Biochemist: A tryptophan on a helix is the most distinctive residue of this site, on a DUF4160 domain-containing protein from Cyanobacteriota. Facing it is an 83-residue minibinder.

The target sequence is: MSKVLEDRKNNLFIYIYSDDHLPPHVHVFVGRKKSRSDKDIKISIGNDAIAPEILAAHPKIKNTDIRKAWELVADHQDELLIKWEEIHGSEKMEKGDH

The starting binder is: MLSRRIRRAAYAFKRWLERMARDDPEAFGEMAKAVEAFLRTGILPDGVFERYARKLPGDSLGRKTIEWYLRYLRRELARQRAQ

Predicted structure:
Amino acid sequence: MSKVLEDRKNNLFIYIYSDDHLPPHVHVFVGRKKSRSDKDIKISIGNDAIAPEILAAHPKIKNTDIRKAWELVADHQDELLIKWEEIHGSEKMEKGDH
Amino acid sequence: MLSRRIRRAAYAFKRWLERMARDDPEAFGEMAKAVEAFLRTGILPDGVFERYARKLPGDSLGRKTIEWYLRYLRRELARQRAQ
């Protein structure tokens, strides 16, 4: 688990987990993360031609925070994909049966 | 002829719209048809998207996603035509 980006103005913190599967995605927390069980927003990163998508969000997270998290990911897609590849290596980009 | 970048984005947009149309077929279904027509003709029918996207709340994630794809497609089409 690695914090890869933060937006202190909006109180958002982005993590990539080393044990997560494809597609490339991040976990966004509202406020500083204290444990892996904290409420999060899972967002696929997309790429230069594919918008990010919300994969899952804890029901108690406000819609405005979900939108801000989506926008943060959308604004940083290239950086986040690089971080994903650094953490997971090339094998995670392979089409899996999985 | 549409570039590979434009086609890839348009297919992703169409698939996303089709998923959204399961819950709201009226607007999202028509926009998915508009993207399919764009893939066949190369002509982006902006009026269709503005008509149907306007029915969504302005700060909704759905409307933001539509705006992202339209901005991308418009930018890439302009880049292609400048060559």
């Amino acid at each position: 688990m690695s914090k890869v980006l933060e937006d202190r103005k909006n109180n958002l913190f982005i993590y990539i987990y080393s044990d997560d599967h494809l597609p490339p995605h991040v976990h966004v927390f509202v406020g500083r993360k204290k444990s892996r069980s904290d409420k999060d927003i899972k967002i696929s990163i997309g790429n230069d031609a594919i918008a990010p998508e919300i994969l899952a969000a804890h029901p108690k997270i406000k819609n405005t925070d979900i939108r801000k998290a989506w926008e943060l990911v959308a604004d940083h897609q290239d950086e986040l994909l690089i971080k994903w590849e650094e953490i997971h290596g090339s094998e995670k980009m392979e089409k899996g049966d999985h | 002829m549409l570039s590979r970048r434009i086609r890839r984005a348009a297919y992703a947009f169409k698939r996303w719209l089709e998923r959204m149309a399961r819950d709201d077929p009226e607007a999202f279904g028509e926009m998915a048809k508009a993207v399919e027509a764009f893939l066949r003709t190369g002509i982006l029918p902006d009026g269709v998207f503005e008509r149907y996207a306007r029915k969504l709340p302005g700060d909704s994630l759905g409307r933001k996603t539509i705006e992202w794809y339209l901005r991308y497609l418009r930018r890439e089409l302009a880049r292609q035509r400048a060559q």

How do they meet?

Structural biologist: Every structure and every effect on binding here is computed by a predictive model, not measured. That tryptophan, target W70, is met by L61, K64 and W68 from binder helix 4. Binder W68, Y69 and Y72 cover the target loop from D48 to A51. On binder helix 1, A9 and A12 touch the same loop, R5 and R8 pair with target D48, and W16 and R19 meet target E53.

Biochemist: Take that binder as the parent sequence. What does R to L at position 5 do?

Structural biologist: The mutant is predicted to bind more weakly. R5 forms a salt bridge with target D48, whereas leucine only grazes target A49, so the lost charge pairing is the likely cost.

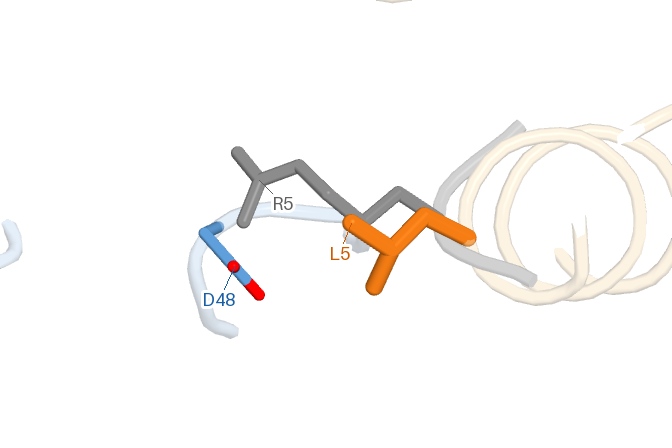
R to L at position 5 beside target D48, with the old side chain gray, the new one orange and target residues blue. Only one of the repeated predictions is pictured each time, with dashes for its possible hydrogen bonds; the discussion ignores those that don't recur across predictions.

Biochemist: What about A to I at position 9 with L to I at position 56?

Structural biologist: The pair is predicted to be very damaging. In the parent sequence, A9 rests against target A49, while the loop residue L56 has no lasting target contact. The mutant cannot be placed reliably, and neither swap can be blamed alone.

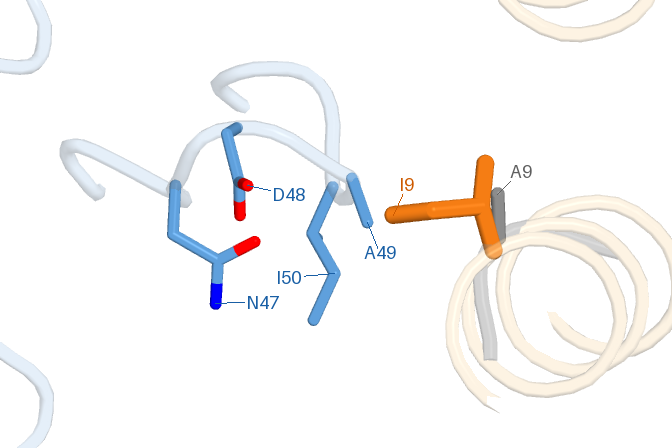
A to I at position 9, overlaid on the parent pose near target N47 to I50.

Biochemist: And R to I at position 5 with A to L at position 12?

Structural biologist: The modelled interface deteriorates sharply, leaving no trustworthy pose. Isoleucine cannot replace the salt bridge to target D48, and leucine may be too bulky where A12 meets target I50. Either could be responsible.

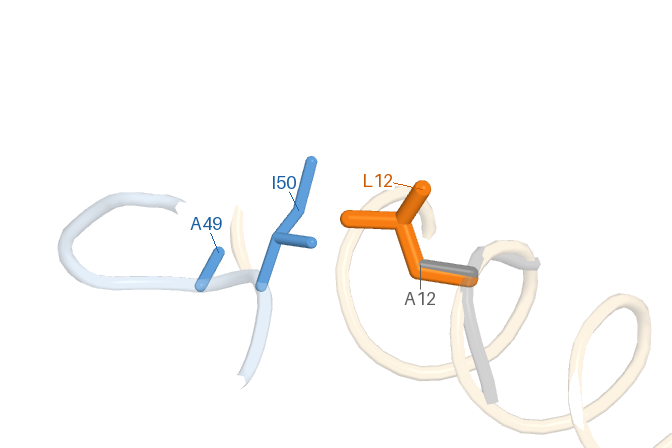
A to L at position 12, overlaid on the parent pose near target A49 and I50.

Biochemist: On helix 4, what comes of Y to Q at position 72?

Structural biologist: This mutant is predicted to bind much more tightly, and it becomes the parent sequence. Tyrosine lies against target D48 and A49; glutamine instead hydrogen-bonds to the D48 backbone. A slimmer polar side chain may suit this edge of the loop better, even though binder A12 eases away from target I50.

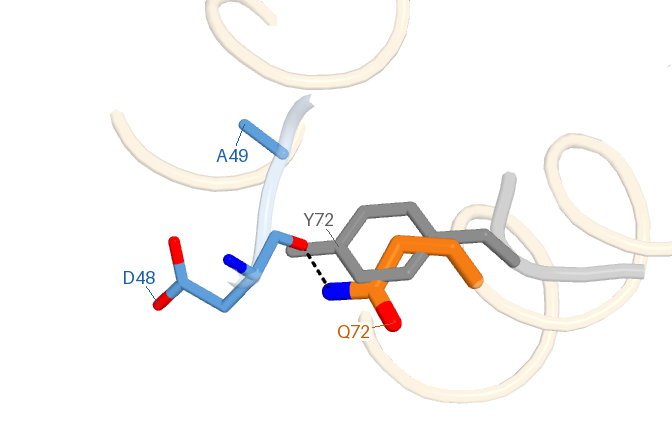
Y to Q at position 72, with target D48 and A49.

Biochemist: How about T to V at position 65 with W to F at position 68?

Structural biologist: Together they are computed to be unfavorable. Valine settles against target W70, which threonine only brushes. Phenylalanine keeps target I50, A51 and W70 but trades A49 for Q77. Elsewhere, binder A12 regains target I50 and binder W16 leaves target E53. The smaller ring may cover the loop less well, but its effect is not isolated.

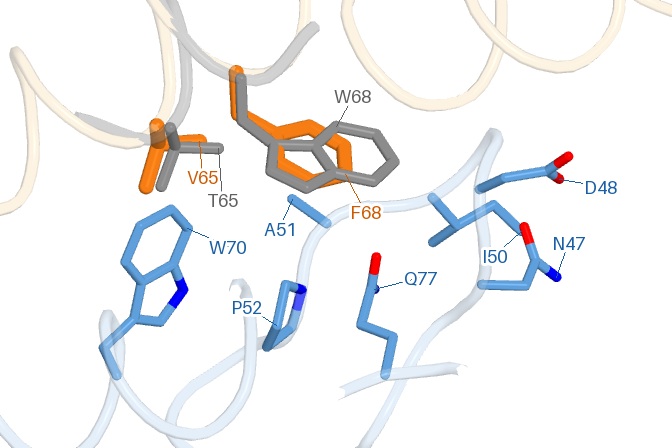
W to F at position 68 and T to V at position 65, with target residues including I50, A51, W70 and Q77.

Biochemist: Take S to Y at position 60 with K to H at position 64.

Structural biologist: The modelled interaction gets weaker. Position 60, in a binder loop, holds no steady contact either way. K64 lies along target W70 and forms a salt bridge with E71. Histidine keeps W70 and adds target R67, but offers E71 only a hydrogen bond, which may be a poor exchange.

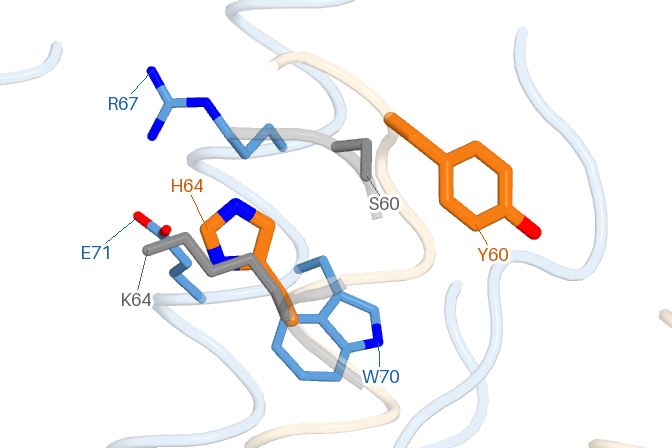
K to H at position 64 and S to Y at position 60, with target R67, W70 and E71.

Biochemist: What happens with A to W at position 12 and L to G at position 61?

Structural biologist: Predicted binding is far weaker, with no dependable pose. Tryptophan adds great bulk where alanine skims target A49 and I50. Glycine removes the side chain touching target I54 and W70, and may also loosen helix 4. Both are plausible causes.

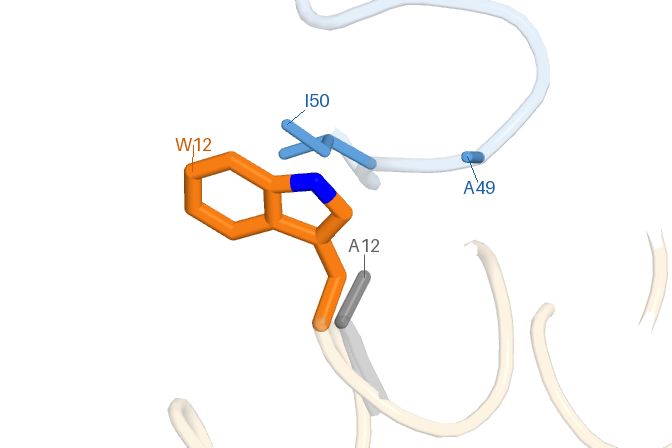
A to W at position 12, overlaid on the parent pose near target A49 and I50.

Biochemist: And K to E at position 64 with T to A at position 65?

Structural biologist: That combination is computed to be highly unfavorable, and the binder's placement becomes uncertain. Glutamate would put a negative charge where lysine pairs with target E71, so repulsion is a reasonable guess. Losing threonine's light touch on target A51 and W70 could contribute too.

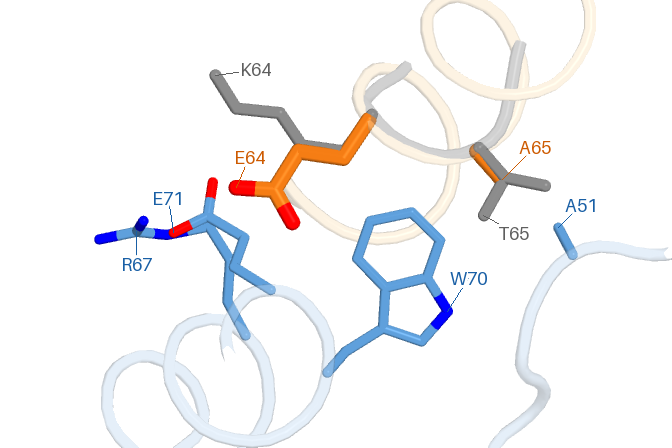
K to E at position 64 and T to A at position 65, overlaid on the parent pose near target A51, R67, W70 and E71.

Biochemist: What does Y to E at position 69 do alone?

Structural biologist: It is predicted to be severely damaging. Y69 sits against target I50 and A51 and hydrogen-bonds to the A51 backbone. The mutant has no reliable pose to inspect, but a short, charged side chain probably makes a poor cover for those nonpolar residues.

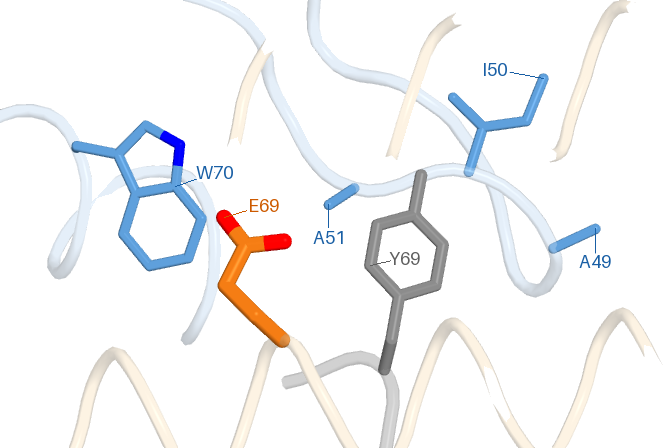
Y to E at position 69, with target A49, I50, A51 and W70.

Biochemist: How does S to L at position 60 fare?

Structural biologist: The swap is predicted to be tolerated, with essentially no change, and is not carried forward. Neither residue engages the target steadily from this loop, which presumably explains the indifference.

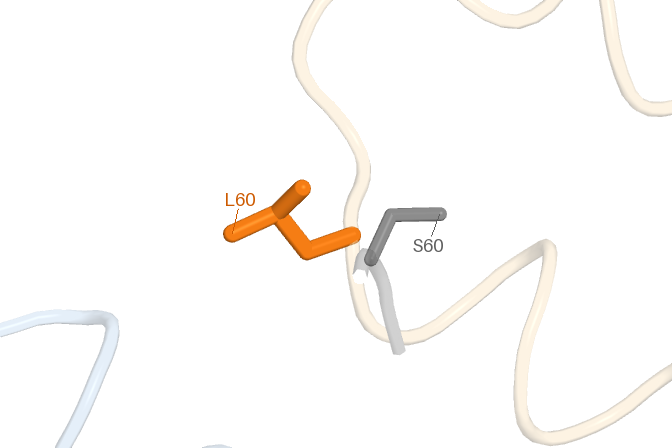
S to L at position 60, with no target residue near enough to draw.

Biochemist: Consider R to K at position 19 with D to E at position 59.

Structural biologist: The modelled interaction stays about the same, so the parent sequence stands. Lysine preserves the salt bridge to target E53. In the loop, glutamate keeps aspartate's packing and backbone hydrogen bond with target R67 and adds a salt bridge to it. However, it also nears the like-charged target E71, and binder W16 loses target E53, so gains and losses may cancel.

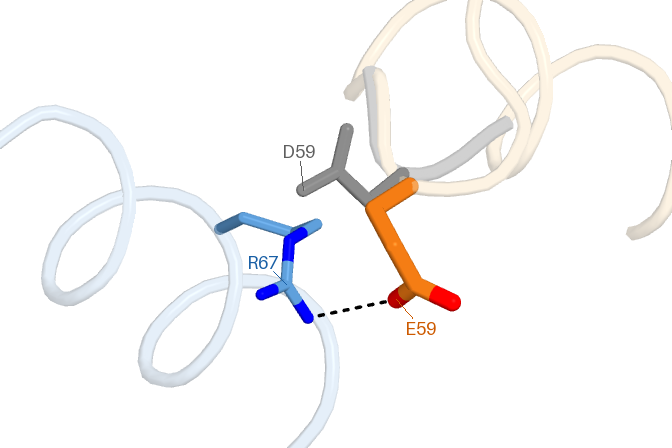
D to E at position 59, with target R67.

Biochemist: What about R to L at position 19 with Y to R at position 69?

Structural biologist: The modelled interface deteriorates badly, and no convincing pose emerges. Leucine cannot pair with target E53 as R19 does, and arginine brings a charge where the ring covers target I50 and A51. Their shares of the loss cannot be separated.

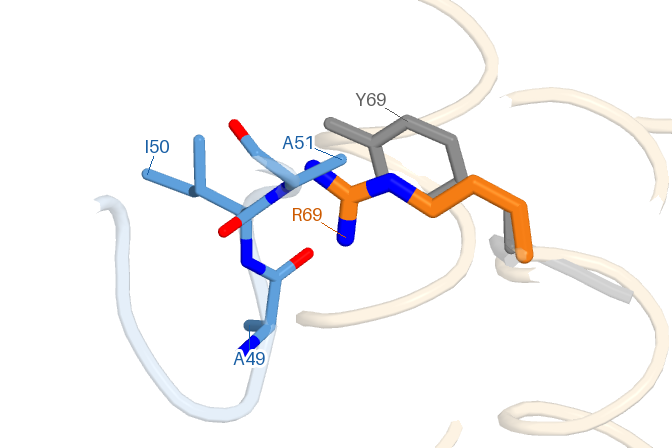
Y to R at position 69, overlaid on the parent pose near target A49, I50 and A51.

Biochemist: And A to I at position 9 with L to V at position 61?

Structural biologist: This pair is predicted to be advantageous, and both swaps join Q72 in the parent sequence. Isoleucine rests on target A49, which alanine by now only grazes. Valine keeps leucine's contacts with target I54 and W70 and adds I66 and R67. Binder R5 and K64 gain packing against target D48 and R67 respectively, while Q72 loses its hydrogen bond. Closer packing probably explains the gain, though neither swap earns the credit alone. It also shows that I9 can be accommodated, despite the earlier result alongside I56.

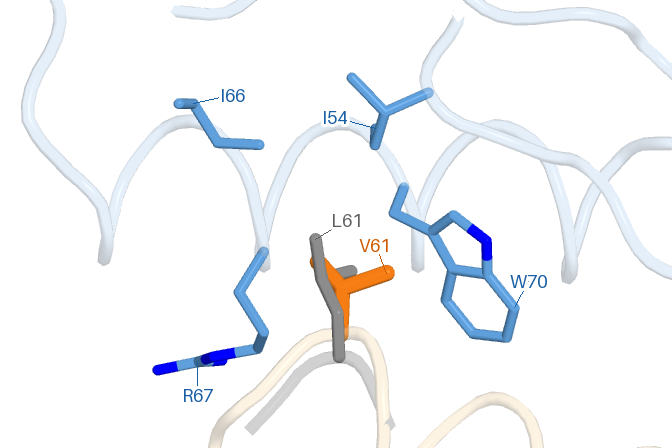
L to V at position 61, with target I54, I66, R67 and W70.

Biochemist: From there, what of R to H at position 5 with Q to L at position 72?

Structural biologist: The mutant is predicted to bind far more weakly and has no well-defined placement. Histidine, mostly neutral, is unlikely to match arginine's packing and salt bridge with target D48. Leucine also puts a greasy group where glutamine brushes that same acid. Either change could matter.

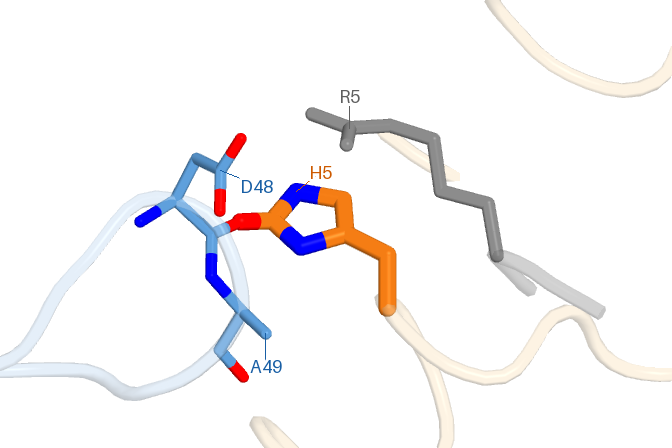
R to H at position 5, with target D48 and A49.

Biochemist: What does Y to E at position 69 do in this parent sequence?

Structural biologist: Again it is computed to be strongly unfavorable. Here glutamate does hydrogen-bond to the backbone of target A51, but the packing against I50 and A51 is gone. That suggests the hydrogen bond is not enough without the ring.

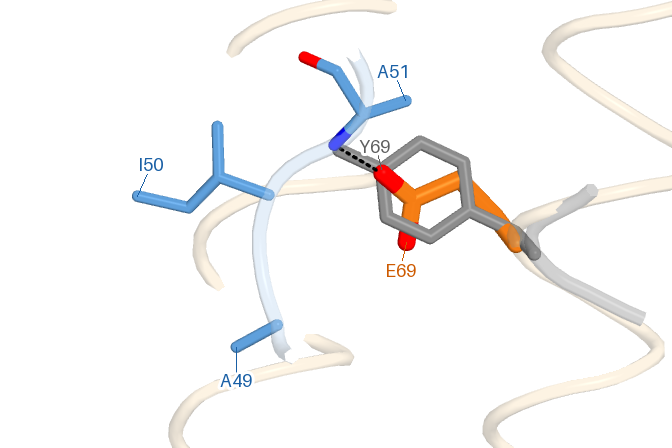
Y to E at position 69, with target A49, I50 and A51.

Biochemist: And A to L at position 12 by itself?

Structural biologist: The modelled interaction gets much weaker. Alanine only skims target A49 and I50, yet with leucine the binder shifts and position 12 has no stable contact. Binder R8 loses target D48 and A49, and R5 loses its packing against D48. I infer that there is little room for bulk here.

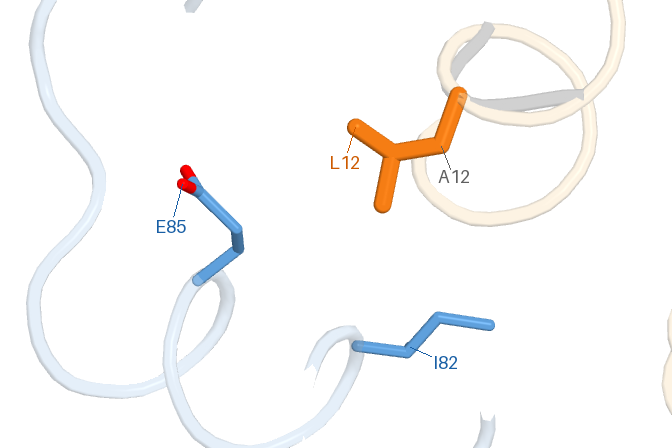
A to L at position 12, with the old binder overlaid on the new pose near target I82 and E85.

Biochemist: How about Y to H at position 69?

Structural biologist: This swap is predicted to be very damaging. Histidine still touches target A51 but loses I50 and the backbone hydrogen bond, and binder W16 comes off target E53. The smaller ring apparently lacks tyrosine's reach.

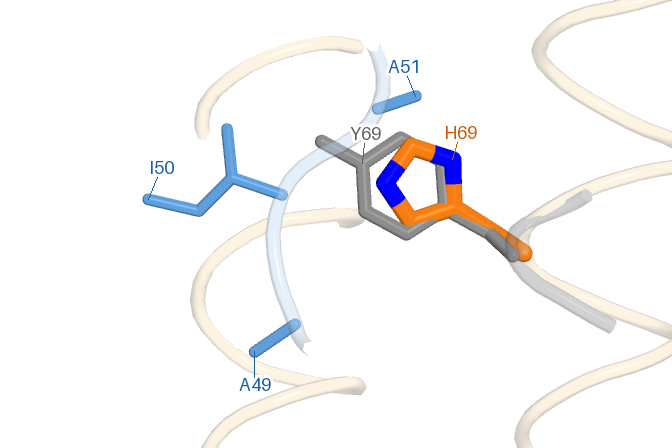
Y to H at position 69, with target A49, I50 and A51.

Biochemist: What follows from I to N at position 9 with Q to K at position 72?

Structural biologist: The modelled interface deteriorates greatly, and the binder moves. Asparagine gives up isoleucine's contact with target A49, while lysine leans on target D48, which glutamine only brushes. Binder R5, W16 and V61 lose their packing against target D48, E53 and I54 respectively. Removing a nonpolar contact may drive the shift, but lysine could contribute.

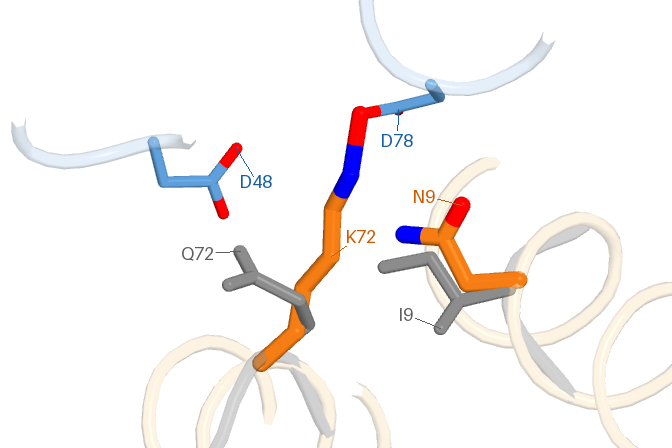
Q to K at position 72 and I to N at position 9, with the old binder overlaid on the new pose near target D48 and D78.

Biochemist: Which design comes out best overall?

Structural biologist: The one combining A to I at position 9, L to V at position 61 and Y to Q at position 72. It is predicted to bind much more tightly than the starting binder, with a confidently modelled interface.

Its sequence is: MLSRRIRRIAYAFKRWLERMARDDPEAFGEMAKAVEAFLRTGILPDGVFERYARKLPGDSVGRKTIEWYLRQLRRELARQRAQ

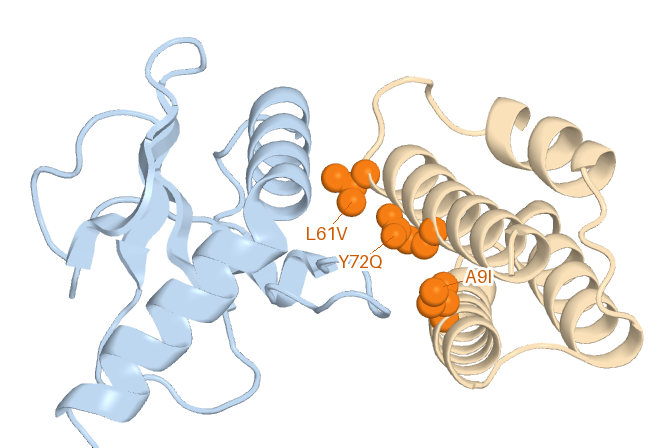
The whole final complex, with the target pale blue, the binder pale orange and side chains that differ from the start as orange spheres.

Biochemist: So what does this target want from a binder?

Structural biologist: The predictions favor a nonpolar center with complementary charges around it. Binder W68 and Y69 provide aromatic cover for the target loop around I50 and A51, with tyrosine also bonding to the backbone. I9 and V61, favored as a pair, supply branched nonpolar side chains for target A49 and the patch around I54 and W70. At the rim, positive residues at binder positions 5 and 8 meet target D48, 19 meets E53 and 64 meets E71, while an acid at 59 meets target R67. Glutamine is favored over tyrosine at 72, although its hydrogen bond does not persist and may not be the reason.

The predictions argue against bulk at binder position 12, glutamate or histidine at 69, and giving up the arginine at 5. Less certainly, because those swaps come in pairs, they also discourage losing the positive charge at 64, shrinking the ring at 68 or making position 9 polar.